The target was an ArsR family transcriptional regulator from a Candidatus Bathyarchaeota archaeon.

Target sequence: MLKILFGDNALTKILDFFLENRFWDYTKTDVAREAEVSRVQLYRVWPILEKLRIVKPSRKIGATVLYKANTESPIFKKLSELALEIASKAHEETIKEEEKVAVPVEA

Starting nanobody, numbered sequentially along the chain: QVQLQESGGGLVQAGGSLRLSCAASGSGFIIFQTGWYRQAPGKQRELVAAINGRGSTKYANSVKGRFTISRDNAANTVYLQMNSLKPEDTAVYYCNVLAYGKSPDDDDYWGQGTQVTVSS

The predicted pose of the binder on its target:
């Protein structure tokens, strides 16, 4: 979603992960694994996500904190709106390209 | 616009099984995530199971091993298979669907709920 516009990097991978996975909480290790980023990349990005309240702590299991998408955050809501608009526009372009297959198409 | 239809609830004996369905209908949207929640009388609504658009699943510990969430992309339907049901599973079950489409201000949808009652 966001990676279509902003590129495929650690920040967009983690943002897209939380936009796609709003229902459950995760450890930072789970996030790094599922978003396919290194732990170093995750730790560089994570303070930004907390500062902007895009993620929030959900619960603790021992010393480990689990985090969740902060769906009530105004910044998260605007990112969600943007991501959905990007996905909707990409879907529309796919339909238009399929319609153009009946005539010659430029690359 | 999306319309959600939950079904498959009912009364079942302890140890029995039920399969809940959440069918999405309408046009101009794509389901991105589905979560199943439940709410027992006097309790807060809790997330039971979730599946994302890539097929990744997560479960609450209280249902792990007994419940299975799955999706049928062709039918635009998400299922919750509930096995080895216990009286503690008695609740109204809701599906919550995150979809993208025509409404950028509201990107999740809730069904009306389906009652599951497990008798001892």
């Amino acid at each position: 979603m966001l990676k279509i516009l902003f590129g495929d990097n650690a920040l967009t991978k983690i943002l897209d992960f939380f936009l796609e996975n709003r229902f459950w909480d995760y450890t930072k290790t789970d996030v790094a694994r599922e978003a396919e980023v290194s732990r170093v990349q995750l730790y560089r990005v994570w303070p930004i996500l907390e500062k902007l309240r895009i993620v929030k702590p959900s619960r603790k299991i021992g010393a480990t904190v689990l985090y969740k998408a902060n769906t009530e955050s105004p910044i998260f809501k605007k990112l969600s709106e943007l991501a959905l608009e990007i996905a909707s526009k990409a879907h529309e372009e796919t339909i238009k390209e399929e319609e153009k297959v009946a005539v010659p198409v430029e690359a | 616009q999306v319309q959600l239809q939950e079904s498959g609830g009912g009364l079942v004996q302890a140890g029995g099984s039920l399969r809940l369905s959440c069918a999405a209908s309408g046009s101009g949207f794509i389901i991105f995530q589905t979560g199943w929640y439940r709410q027992a009388p006097g309790k807060q609504r809790e997330l039971v199971a979730a599946i994302n658009g890539r097929g990744s699943t997560k479960y609450a510990n209280s249902v792990k091993g007994r419940f299975t969430i799955s999706r049928d992309n062709a039918a635009n339907t998400v299922y919750l298979q509930m096995n080895s049901l216990k009286p503690e599973d008695t609740a109204v079950y809701y599906c919550n669907v995150l979809a993208y489409g025509k409404s950028p201000d509201d990107d999740d949808y809730w069904g009306q709920g389906t009652q599951v009652t497990v008798s001892s």

Every structure, gain, loss and neutral result here was computed rather than measured.

The first variant, F32M in CDR1 with K58M in CDR2, had lower predicted affinity than the starting nanobody. Neither design could be placed reliably on the target, so contacts could not explain the loss. The starting sequence remained the template.

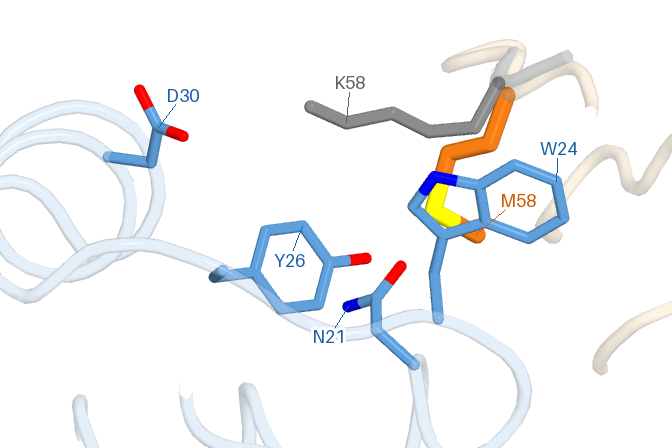
K58M near target N21, W24, Y26 and D30, with the old side chain gray, the new one orange and target residues blue. Only one of the repeated predictions is pictured each time, with dashes for its possible hydrogen bonds; the text goes by what most predictions agree on, which may be fewer bonds.

G53S in CDR2 and Y100W in CDR3 brought a predicted gain and became the template. The model now had a credible pose, with W100 against the target's helical L84 and S88, and S53 just reaching its E20. The broad indole may have helped by covering the leucine, although the mutations were not tested separately.

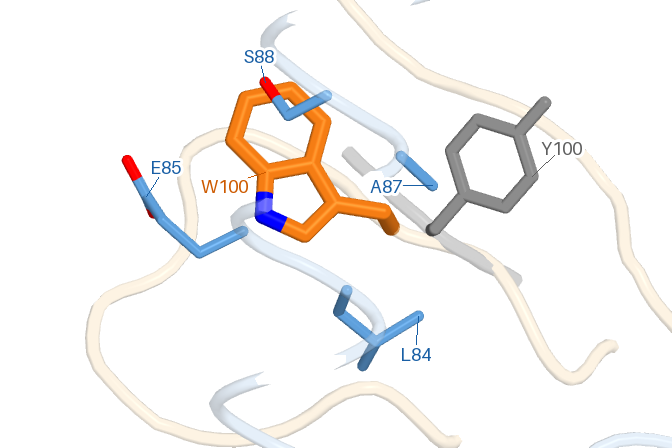
Y100W with target L84, E85, A87 and S88.

With N52I and W100K, predicted affinity was much lower, and the pose became uncertain. N52 had rested against target N21 and hydrogen-bonded to it, a bond that an isoleucine side chain cannot make. Lysine, meanwhile, put a flexible, charged group where tryptophan had covered L84 and S88. Either could have been costly.

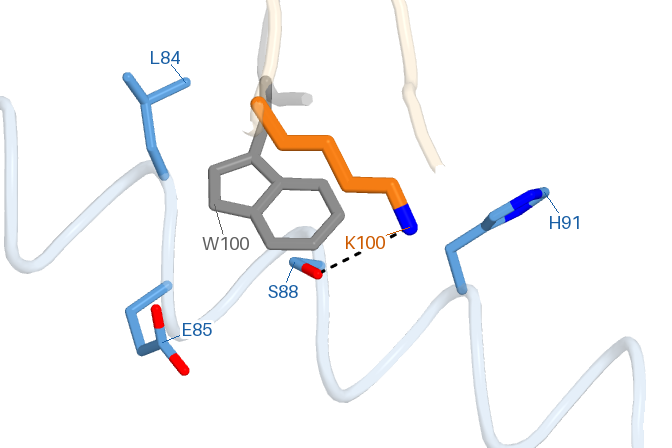
W100K with target L84, E85, S88 and H91.

N52A, Y59W and D107S also produced a large predicted loss, with no dependable pose. Alanine removed the amide that bonded to target N21, and serine removed the charge that paired with target R22. Y59 had only grazed the target's W24, making the two lost polar interactions the likelier causes.

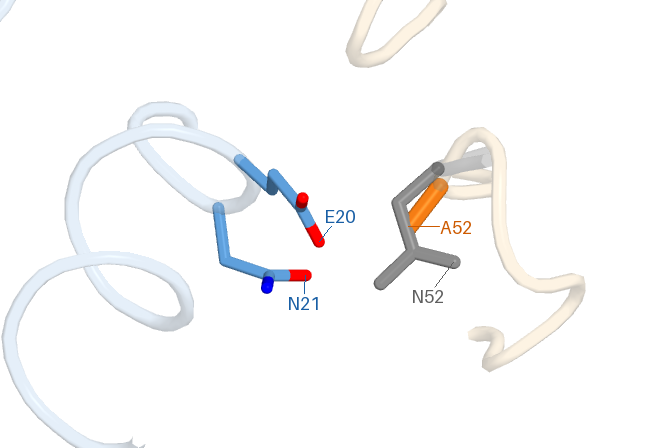
N52A with target E20 and N21.

Predicted affinity was lower for I30M, T57A and D107F, which again left the placement unresolved. I30 had lain against target H91, while T57 had no consistent partner. Phenylalanine could not replace the salt bridge from D107 to target R22, a plausible but unisolated cause.

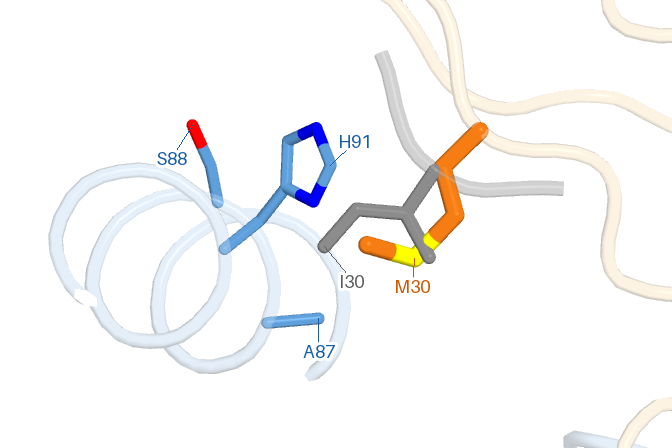
I30M with target A87, S88 and H91.

F29L, Q33F and L98V gave a predicted loss and no reliable pose. Q33 had sat between target N21 and F23, hydrogen-bonding to the backbone of E20 and R22, which a phenyl ring cannot do. Valine shortened the side chain that had leaned on target R22. F29 had made no lasting contact in this template.

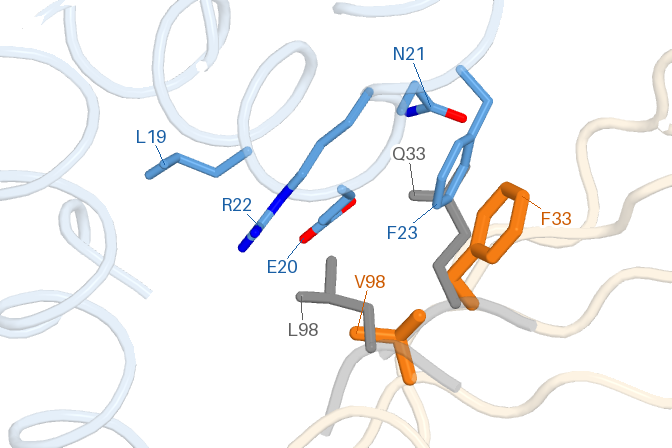
Q33F and L98V with target L19, E20, N21, R22 and F23.

Q33E with D106E raised predicted affinity, and both were carried forward. E33 lay along the target's N21 to F23 loop, and its hydrogen bonds went to the backbone of R22 and F23. A carboxylate accepts bonds from backbone NH groups well, which may explain the fit. E106 had no stable contact. Elsewhere, the binder's L98 reached target E20, while its R54 lost a salt bridge to that residue.

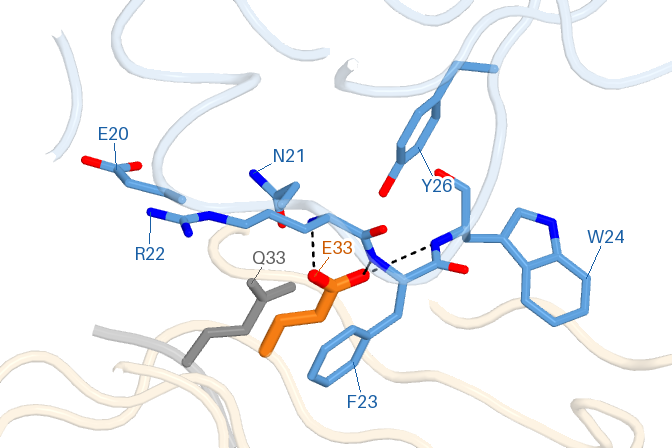
Q33E with target E20, N21, R22, F23, W24 and Y26.

F32L and A99G left predicted affinity essentially unchanged, and the template stayed. Leucine rested against target E20 as phenylalanine had, suggesting that this contact did not need a ring. Position 99 stayed out of steady contact in both forms.

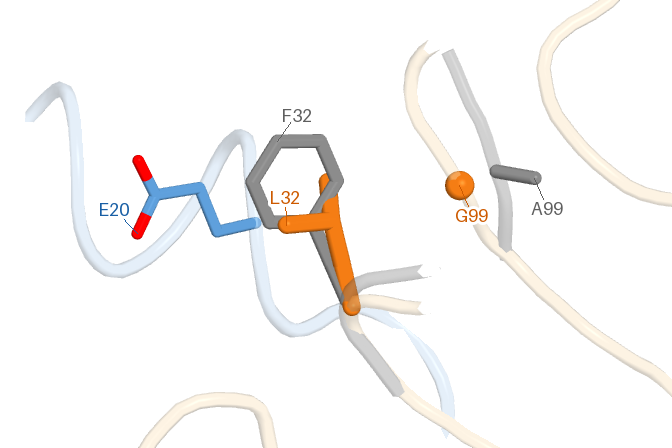
F32L and A99G with target E20.

A predicted loss followed G101T, P104Y and D105R, all in CDR3. P104 had sat against target L84, whereas tyrosine only brushed E85 and S88, and neither T101 nor R105 found a partner. The pose shifted, costing F32 its contact with target E20 and S53 its bonds to target N21. N52 gained a bond to N21, and R54 paired with E20 but also approached the target's positively charged K3. The rearrangement may have mattered more than any one side chain.

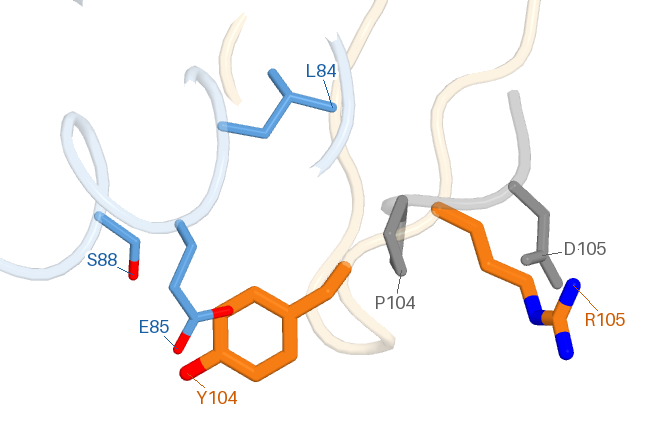
D105R and P104Y with target L84, E85 and S88.

E33T and G35L lowered predicted affinity sharply and left no trustworthy pose. Threonine was probably too short to reproduce the bonds from E33 to the backbone of target R22 and F23. Leucine may also have crowded F23, which G35 had lightly touched.

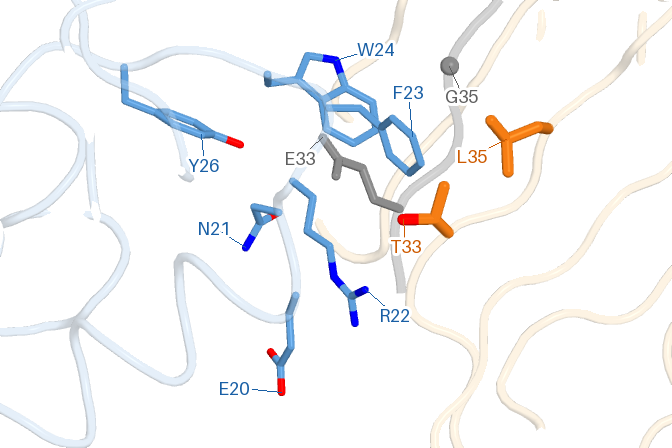
E33T and G35L with target E20, N21, R22, F23, W24 and Y26.

For S53H, L98I and D107S, predicted affinity was lower. Histidine lay against target E20 but lacked the serine's hydrogen bonds to E20 and N21. I98 traded E20 for F23 while keeping R22, and S107 lost both the salt bridge to target R22 and a bond to S80. The pose moved, bringing the binder's Y37 and A50 onto F23, but that packing apparently did not offset the polar losses.

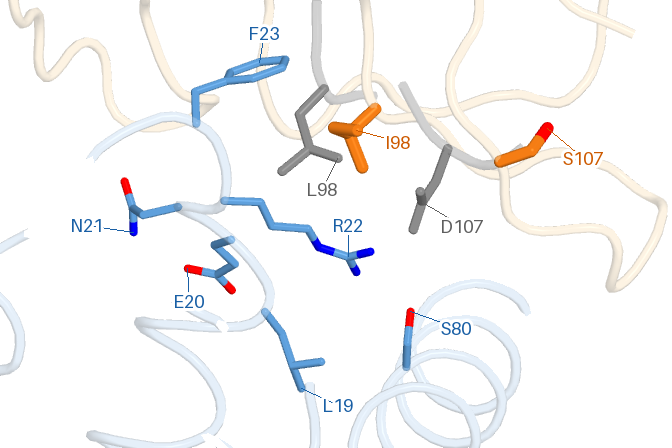
L98I and D107S with target L19, E20, N21, R22, F23 and S80.

V97L with P104F was neutral in predicted affinity and was not kept. Position 97 grazed target F23 with either side chain, and phenylalanine touched target L84 more lightly than proline had. The added bulk found little to cover.

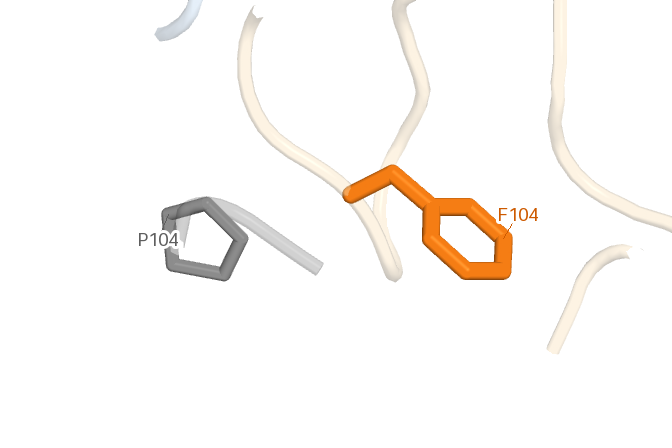
P104F, with the old binder laid onto the new pose and no target residue close enough to draw.

P104Y and D108N gave a predicted gain, making a new template. Tyrosine settled against target E85, and the binder's D107 picked up L84, the proline's former partner. N108 removed a negative charge beside the nonpolar target F23 and touched that ring more lightly. P104Y had earlier been part of a loss, so its value seemed to depend on the accompanying mutations.

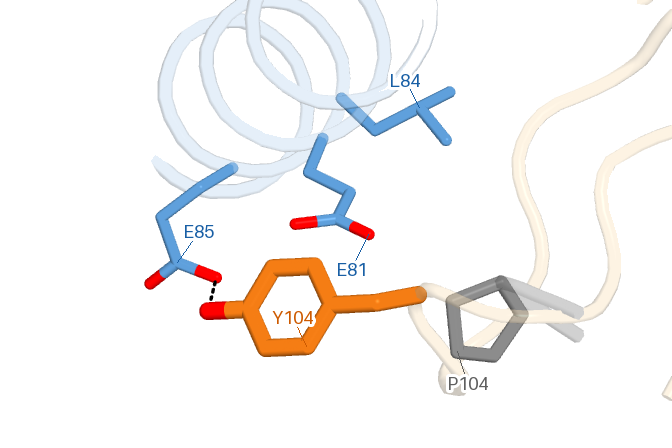
P104Y with target E81, L84 and E85.

Predicted affinity was higher with G28I, F32L and D105R, and all were retained. Their own contacts were sparse: I28 had none that persisted, R105 skimmed target L84, and L32 lightly touched M1, L19, E20 and R22, where phenylalanine had pressed against M1 and E20. However, the binder's F29 now lay across target L84, A87 and S88. That aromatic cover on the helix may have outweighed the hydrogen bonds lost from N52 to target Y26 and E34, and from the S53 backbone to N21.

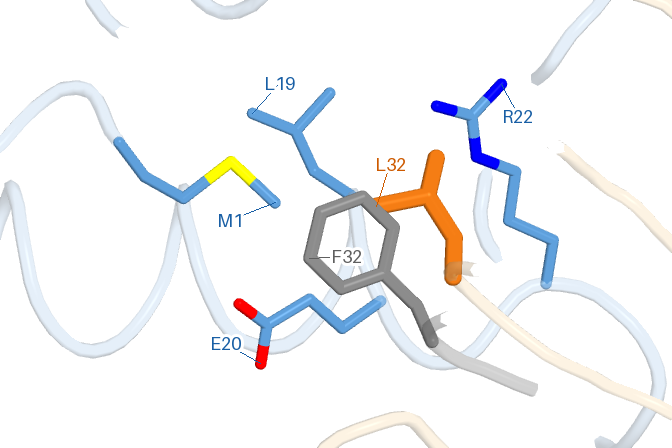
F32L with target M1, L19, E20 and R22.

T57A, G101T and S103D yielded a predicted gain and entered the template. None of these positions held a steady contact before or after, so any benefit was presumably indirect. In CDR2, A50 came against target F23, and K58, next to the new alanine, formed hydrogen bonds with target W24 through its own backbone and with the backbone of D25.

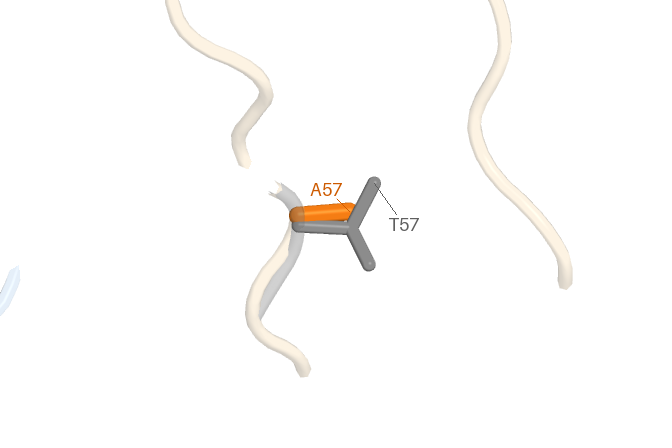
T57A, with no target residue close enough to draw.

F29I with K58V caused a large predicted loss. Isoleucine kept target S88 and H91 but no longer reached L84 or A87. Valine still touched target W24 but lost Y26 and the bonds to W24 and D25, and N52 lost its bond to N21. New contacts from R54 to target E34 and Y104 to E85 apparently could not compensate for weakening both the helix and loop patches.

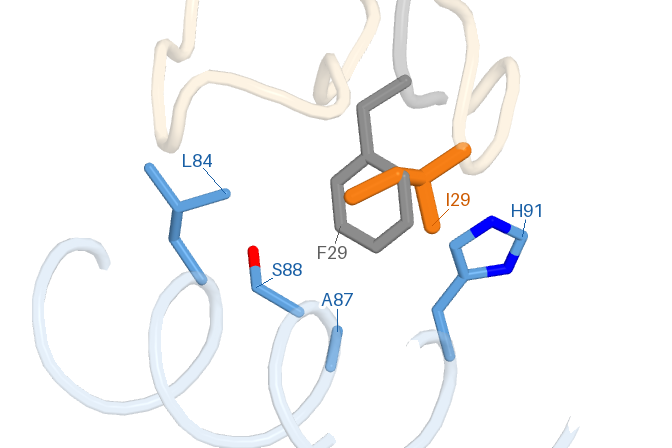
F29I with target L84, A87, S88 and H91.

Predicted affinity was also far lower with L32Y, G35N and N108V. Each made firmer contact locally, Y32 with target M1 and E20, and N35 and V108 with F23. The binder's A50, N52 and S53 gained contacts too. Yet F29 came away from target L84, A87 and S88, suggesting that added bulk elsewhere had disturbed a more valuable interaction.

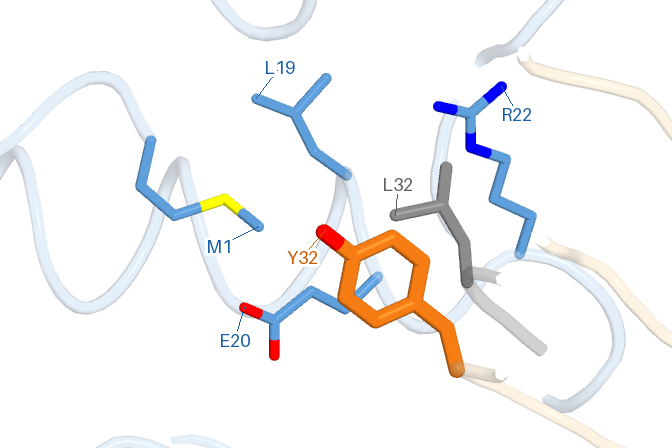
L32Y with target M1, L19, E20 and R22.

F29L and L98I resulted in a predicted loss. I98 kept the leucine's partners, target R22 and F23, while L29 held S88 and H91 but fell short of L84 and A87. As with isoleucine at position 29, the pattern suggested that the phenyl ring was needed to span the helix patch.

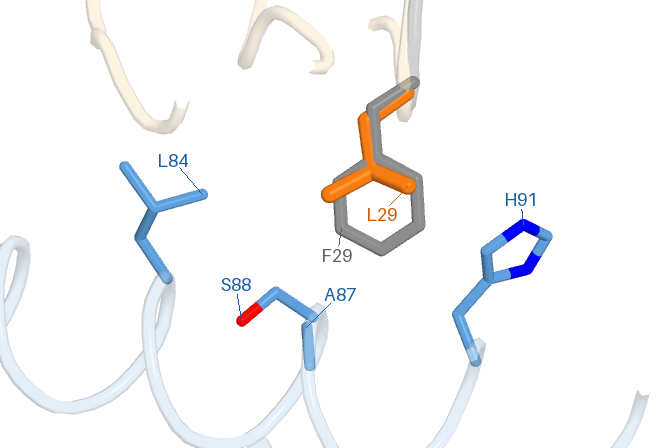
F29L with target L84, A87, S88 and H91.

S53I and R105H made no appreciable difference to predicted affinity and were not adopted. Isoleucine sat more fully against target E20, and histidine skimmed target L84 as arginine had. S53 had no hydrogen bonds to lose in this template, which may explain the tolerance.

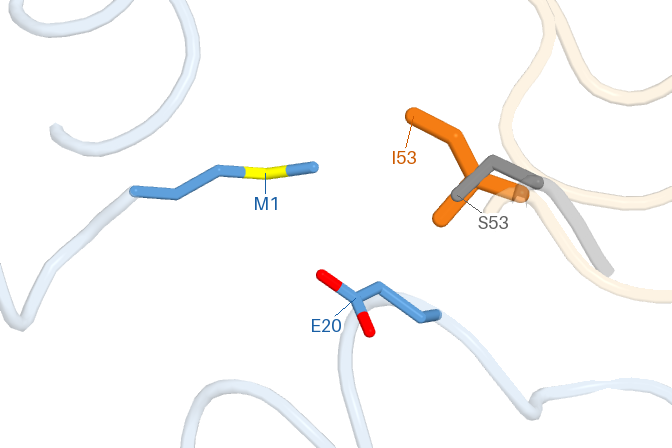
S53I with target M1 and E20.

The best design was the template formed by T57A, G101T and S103D, which also carried G28I, F32L, Q33E, G53S, Y100W, P104Y, D105R, D106E and D108N. Its predicted affinity was far higher than that of the starting nanobody, and its interface was modelled with confidence.

Final sequence: QVQLQESGGGLVQAGGSLRLSCAASGSIFIILETGWYRQAPGKQRELVAAINSRGSAKYANSVKGRFTISRDNAANTVYLQMNSLKPEDTAVYYCNVLAWTKDYREDNYWGQGTQVTVSS

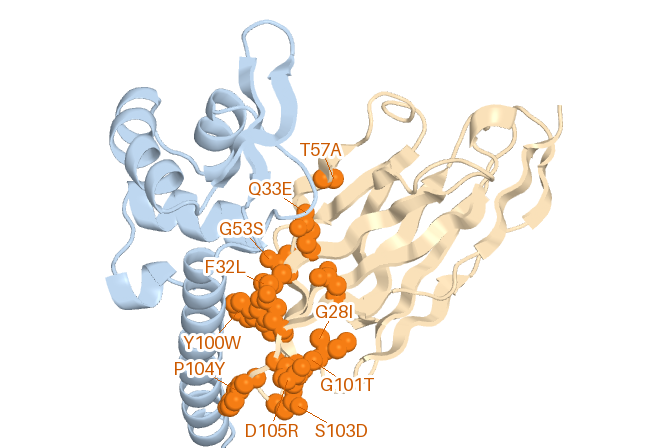
The final complex, with the target pale blue, the binder pale orange and side chains that differ from the start as orange spheres.

The predictions favored a binder that held two target surfaces at once, although mutations always came in groups and individual roles remained inferences. The helix from A83 to H91 suited broad aromatics: F29 across L84, A87, S88 and H91, W100 over A83, L84, A87 and nearby M1, and Y104 beside L84 and S88.

The target's N21 to Y26 loop called for hydrogen bonds surrounded by packing. The favored binder residues were E33 for the backbone of R22 and F23, N52 for N21, and the long K58 for W24, D25 and Y26. The binder's L47, A50, A60, N96 and L98 enclosed the target's F23 and W24 rings. Target R22 favored an acidic CDR3 partner, D107 in earlier templates and E106 in the final model, where it also bonded to S80. At the edge, the binder's S56 bonded to target E34, and R54 paired with E20 despite lying near K3.

The predictions argued against aliphatic replacements for F29, lysine at 100, replacing the polar side chains at 33, 52 or 58 with nonpolar or shorter ones, removing the acid at 107, and enlarging G35. Extra contacts were not favored when they came at the expense of F29's hold on the helix.